Nanobody design against the sulfur oxidation protein SoxY

Target, SoxY from Pseudomonadota: MKSKRRRFISASAAGLALLAVDRLHASPDRAQATLRAITRGAAPEEARVELDIPPLVENGNLVVLNVRVQSPMTANDFVKTIYIVAEGNPLPNVITAHFTPRSGKAALSTRVRLSESQRVWAIAETNKGTFFSGQASTIVTLAACTEER

Starting nanobody: QVQLVESGGGLVQAGGSLTLSCVASGRTSSIEVMGWFRQAPGKEREFVAAIRVPSDNTNYADSVKGRFTISRDDAKNTVYLQMNSLKPEETAVYYCAAFALERYDGKRELLEYWGQGTQVTVSS

The site combined an exposed, largely nonpolar patch (loop residues Pro54, Pro55 and Leu56, with Ile139 on a strand) and a polar area around Glu87 and Glu116 to Arg119. The nanobody's CDR1, CDR2 and framework reached the patch, while CDR3 spanned both. Residues are numbered sequentially along each chain, without an antibody scheme. All structures and outcomes here were computed, and none came from an assay. Each mutant was built on and compared with the working design, the best so far.

Mutant 1. Ala50Ile and Arg52Glu in CDR2 accompanied Arg108Tyr in CDR3. Ala50 had touched target Leu56, Arg52 had hydrogen-bonded to the target backbone at Ile53, Pro54 and Ser137, and Arg108 had paired with target Glu116. The mutant ranked far lower, with no reliable pose. Glutamate cannot donate arginine's hydrogen bonds, one plausible cause.

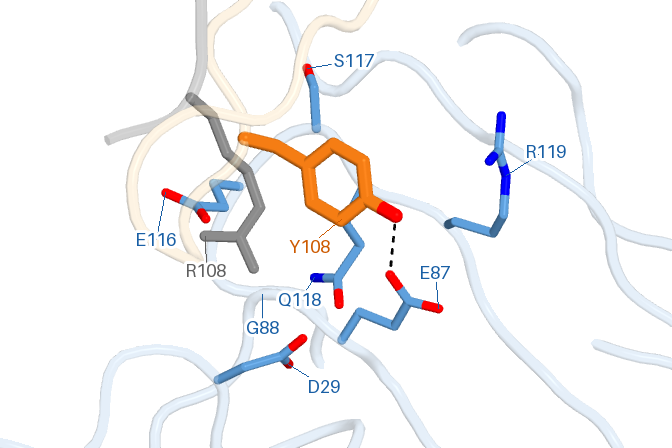
Arg108Tyr near target Glu87 and Glu116, with the old side chain gray, the new one orange and target residues blue. The close-ups each come from a single predicted structure, whose polar contacts are dashed; the text goes by what most predictions agree on, which may be fewer bonds.

Mutant 2. Phe99Leu, Asp105Phe and Leu110Pro altered CDR3. Phe99 had rested on target Leu56 and Ile139, and Leu110 on Ser117; Asp105 had no lasting contact. This combination ranked far lower and could not be placed confidently. A smaller side chain at 99 or a proline-constrained backbone may have contributed.

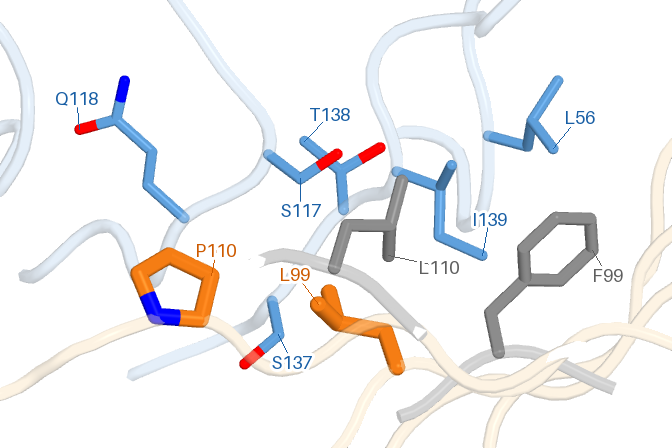
Phe99Leu and Leu110Pro near target Leu56, Ser117 and Ile139.

Mutant 3. Ala50Lys replaced a small side chain against target Leu56, and Asp105Asn changed one with no regular partner. The pair ranked far lower, leaving the pose uncertain. A long, charged lysine probably suited the nonpolar patch poorly.

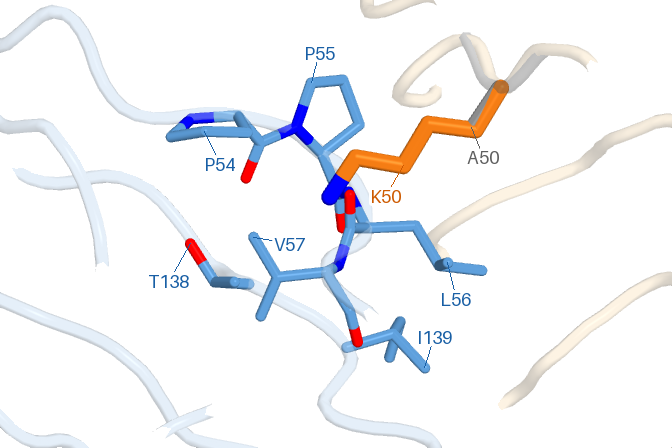
Ala50Lys laid onto the earlier pose, near target Pro55 and Leu56.

Mutant 4. Phe99Leu, at the contact with target Leu56 and Ile139, came with Tyr104Arg, at a CDR3 position lacking steady contact. The result ranked far lower, without a dependable pose. Sharing Phe99Leu with mutant 2 made that replacement a suspect, though neither isolated it.

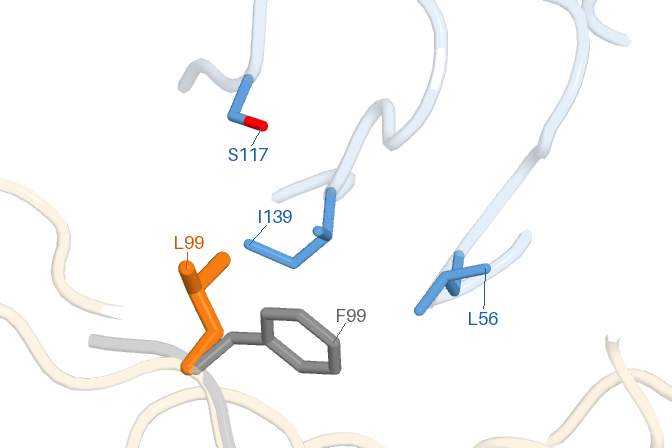
Phe99Leu laid onto the earlier pose, near target Leu56 and Ile139.

Mutant 5. CDR3 received Phe99Tyr, Leu101Asn and Gly106Pro. Phe99 had covered the nonpolar patch, Leu101 had lain against target Ser117 and Gln118, and Gly106 had grazed Pro28. The mutant ranked lower. Tyr99 kept its contacts, but Asn101 only brushed target Arg119, and the shifted pose separated binder Arg108 from Glu87 and Glu116. These losses probably mattered.

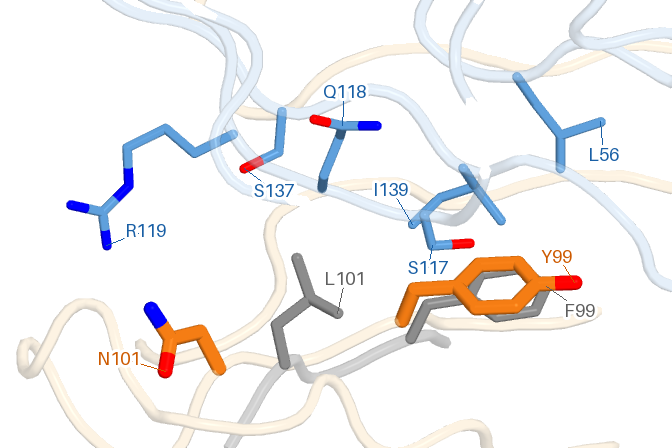
Phe99Tyr and Leu101Asn near target Leu56, Ser117 and Gln118.

Mutant 6. Arg52His, Asp105Glu and Arg108Lys changed the residue bonded to the target backbone, a noncontacting residue, and the partner of target Glu87 and Glu116, respectively. Together they ranked far lower. The pose moved, and Lys108 kept only the Glu116 salt bridge. His52 bonded to target Ser137 but no longer to Ile53 or Pro54, suggesting that arginine's reach and multiple donors were important.

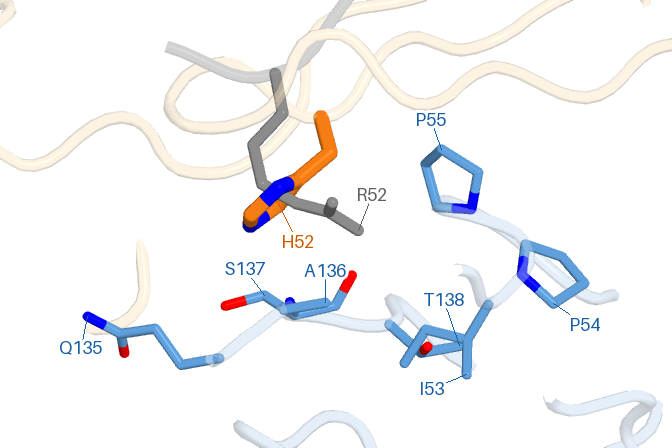
Arg52His near target Ile53, Pro54 and Ser137.

Mutant 7. Thr58Val in CDR2 and Gly106Phe in CDR3 replaced residues that had skimmed target Pro55 and Pro28, respectively. The ranking was essentially unchanged, and neither was kept. Although binder Phe37 gained contact with target Thr141, both new side chains stayed peripheral, apparently burying too little surface to matter.

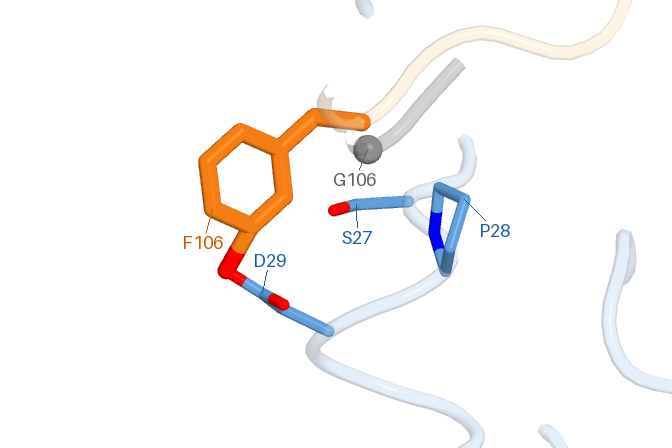
Gly106Phe near target Ser27, Pro28 and Asp29, with the old binder laid onto the new pose.

Mutant 8. Glu102Tyr, Arg108Phe and Glu109Lys were combined in CDR3. Only Arg108 had steady contacts, with target Glu87 and Glu116. This mutant ranked higher and became the working design. Phe108 lay against target Glu87, Gly88, Gln118 and Arg119, while binder Leu110 left Ser117. Broad ring packing may have outweighed an exposed salt bridge. Tyr102 and Lys109 found no stable partners, but indirect contributions remained possible.

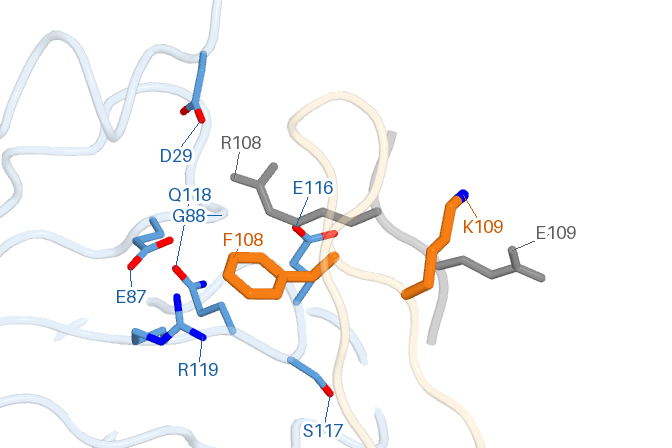
Arg108Phe and Glu109Lys near target Glu87, Gly88, Gln118 and Arg119.

Mutant 9. Leu101Tyr, Arg103Asn and Phe108Ser replaced the leucine on target Ser117 and Gln118, an arginine now paired with Asp29 and Glu87, and the new ring. They ranked far lower. In a shifted pose, Tyr101 added hydrogen bonds to the target backbone, but Asn103 scarcely reached Glu87 and Ser108 had no steady contact. The lost interactions probably outweighed the gain.

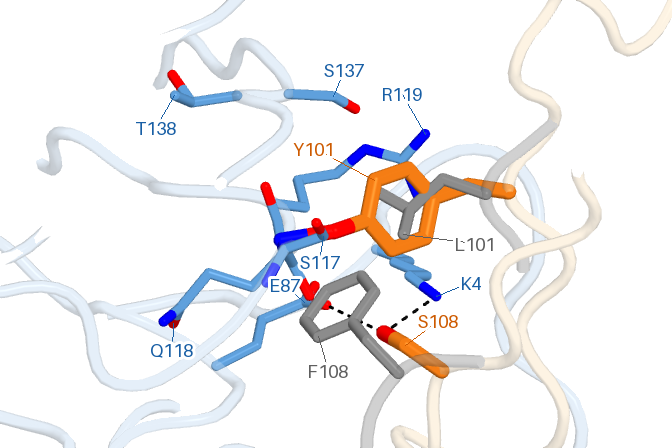
Leu101Tyr and Phe108Ser near target Glu87, Ser117 and Gln118, with the old binder laid onto the new pose.

Mutant 10. Val33Tyr enlarged a CDR1 residue touching target Pro55 and Ile139, Arg103Glu reversed the charge facing Asp29 and Glu87, and Phe108Trp enlarged the ring beside Gly88. The mutant ranked far lower, and no trustworthy pose emerged. Crowding and charge repulsion were both plausible.

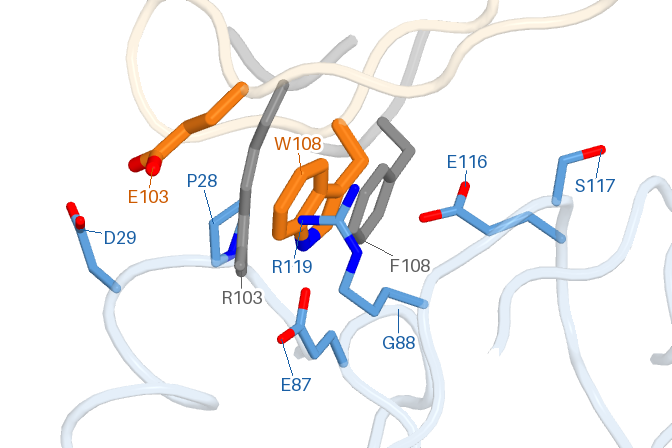
Phe108Trp and Arg103Glu near target Asp29, Glu87 and Gly88.

Mutant 11. Phe99Met and Arg103Tyr, at the contacts with target Leu56/Ile139 and Asp29/Glu87, joined Asp105Asn at a noncontacting position. The set ranked lower. The pose shifted, with Met99 keeping both partners and Tyr103 only grazing target Glu87 and Arg119. Giving up salt bridges without gaining packing may have been the cost.

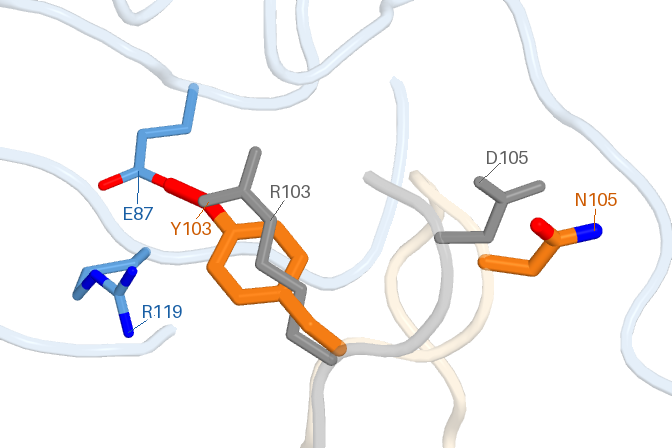
Arg103Tyr and Asp105Asn near target Glu87 and Arg119, with the old binder laid onto the new pose.

Mutant 12. Leu101Ile, Phe108Tyr and Leu110Arg changed residues touching target Ser117/Gln118, the surface around Gly88, and Ile139, respectively. The mutant ranked about level and was set aside. In an altered pose, Tyr108 kept its packing and hydrogen-bonded to target Glu87 and the Arg119 backbone. Arg110 bonded to Ser117 and the Val140 backbone, while Ile101 retained only Gln118. The added bonds may merely have replaced bonds to water.

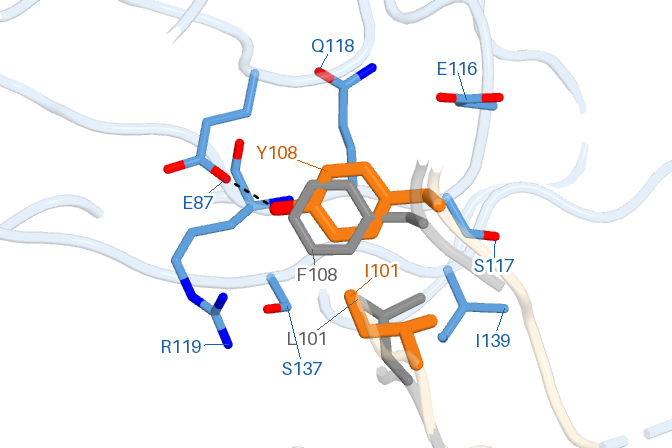
Phe108Tyr and Leu101Ile near target Glu87, Gln118 and Arg119, with the old binder laid onto the new pose.

Mutant 13. Glu32Asp shortened a CDR1 residue hydrogen-bonded to target Ser137, and Arg103Ile removed the salt bridges to Asp29 and Glu87. The pair ranked higher and was carried forward. Asp32 made no steady contact, but the pose shifted, with Ile103 settling on target Ser27 and Pro28 and binder Phe108 also reaching Pro28. This nonpolar cluster offered a likely explanation, though neither replacement was tested alone.

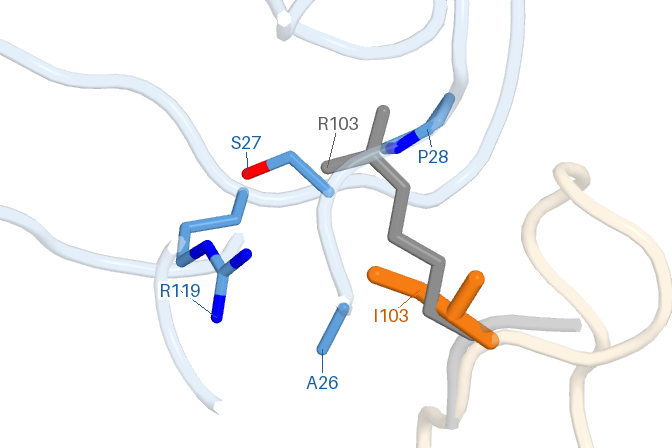
Arg103Ile near target Ser27 and Pro28, with the old binder laid onto the new pose.

Mutant 14. Leu101Met changed the contact with target Ser117 and Gln118, while Ile103Arg restored arginine where isoleucine had met Ser27 and Pro28. The outcome was a lower rank. Met101 gained target Ser137 and Ile139. Arg103 regained Glu87 but sat near the like-charged Arg119, and the pose change took binder Phe108 off Pro28. This supported the inferred value of the Pro28 cluster.

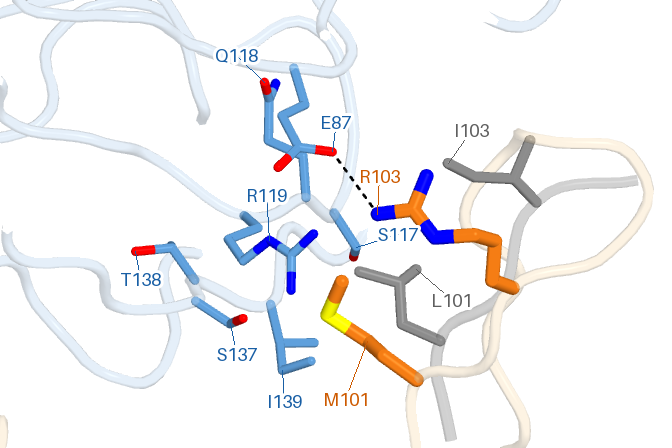
Leu101Met and Ile103Arg near target Glu87, Gln118 and Arg119.

Mutant 15. Ile51Gly and Asn57Asp in CDR2 accompanied Phe99Leu. Ile51 and Asn57 had brushed target Pro55, Asn57 also Asp52, and Phe99 had bridged Leu56 and Ile139. These replacements ranked lower. The binder moved: Leu99 lost target Leu56, Asp57 approached the like-charged Asp52, and binder Arg52 lost its bond to Pro54. Any of these could have contributed.

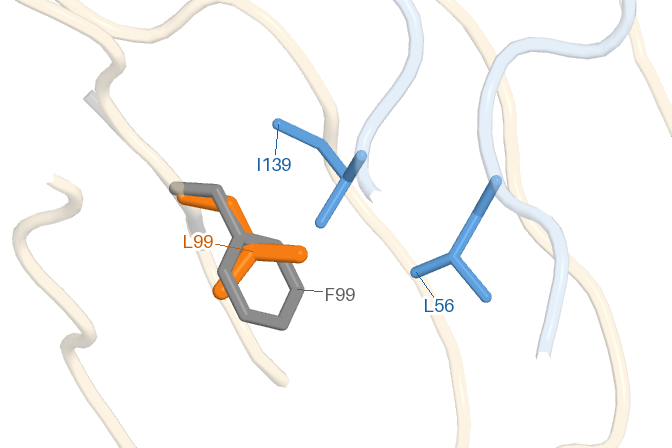
Phe99Leu near target Leu56 and Ile139, with the old binder laid onto the new pose.

Mutant 16. Arg52Asn replaced the residue bonded to target Ile53, Pro54 and Ser137, and Asp56Thr changed a CDR2 position without regular contact. The mutant ranked far lower. Of those bonds, Asn52 kept only Ser137. The shifted pose gave binder Asn57 new contacts but cost those with target Glu58 and between Phe108 and Pro28. Like histidine, asparagine seemed too short.

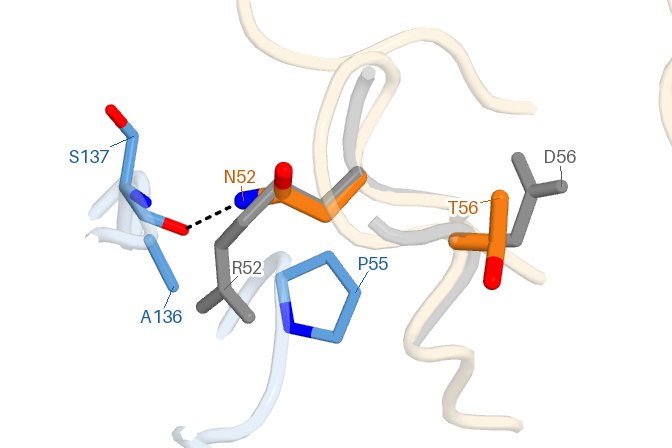
Arg52Asn and Asp56Thr near target Pro55 and Ser137, with the old binder laid onto the new pose.

Mutant 13 was the best design overall, ranking higher than the start with a confidently predicted interface. It carried Glu32Asp, Glu102Tyr, Arg103Ile, Arg108Phe and Glu109Lys.

Final nanobody: QVQLVESGGGLVQAGGSLTLSCVASGRTSSIDVMGWFRQAPGKEREFVAAIRVPSDNTNYADSVKGRFTISRDDAKNTVYLQMNSLKPEETAVYYCAAFALYIYDGKFKLLEYWGQGTQVTVSS

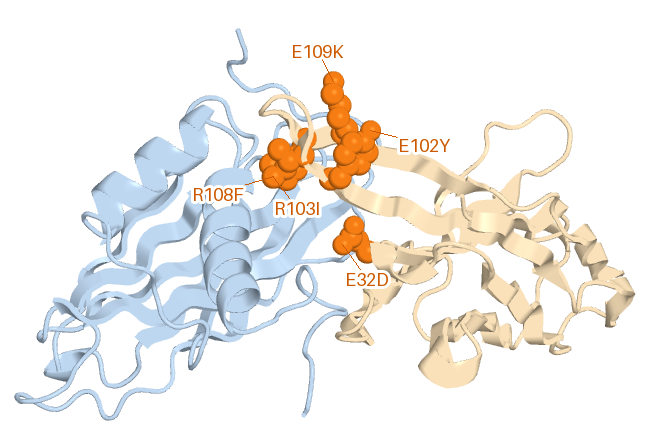
The final complex, with the target pale blue, the binder pale orange and side chains differing from the start as orange spheres.

The predictions favored a binder that covered target Pro55, Leu56 and Ile139 with nonpolar side chains, here Val33, Phe37, Phe47, Phe99 and Leu110, while Arg52 and Asn59 hydrogen-bonded to the target backbone. In CDR3 they favored leucine or isoleucine at 101 against target Gln118, isoleucine at 103 against Ser27 and Pro28, and phenylalanine at 108 across Glu87, Gly88, Gln118 and Arg119, where tyrosine was also tolerated. Even beside charged target residues, packing appeared more useful than salt bridges.

Every mutant that replaced Arg52 or Phe99, or enlarged Val33 or Ala50, ranked lower, so the predictions argued against those changes and against acids facing target Asp52 or Glu87. Because replacements always came in groups, each of these preferences remained an inference.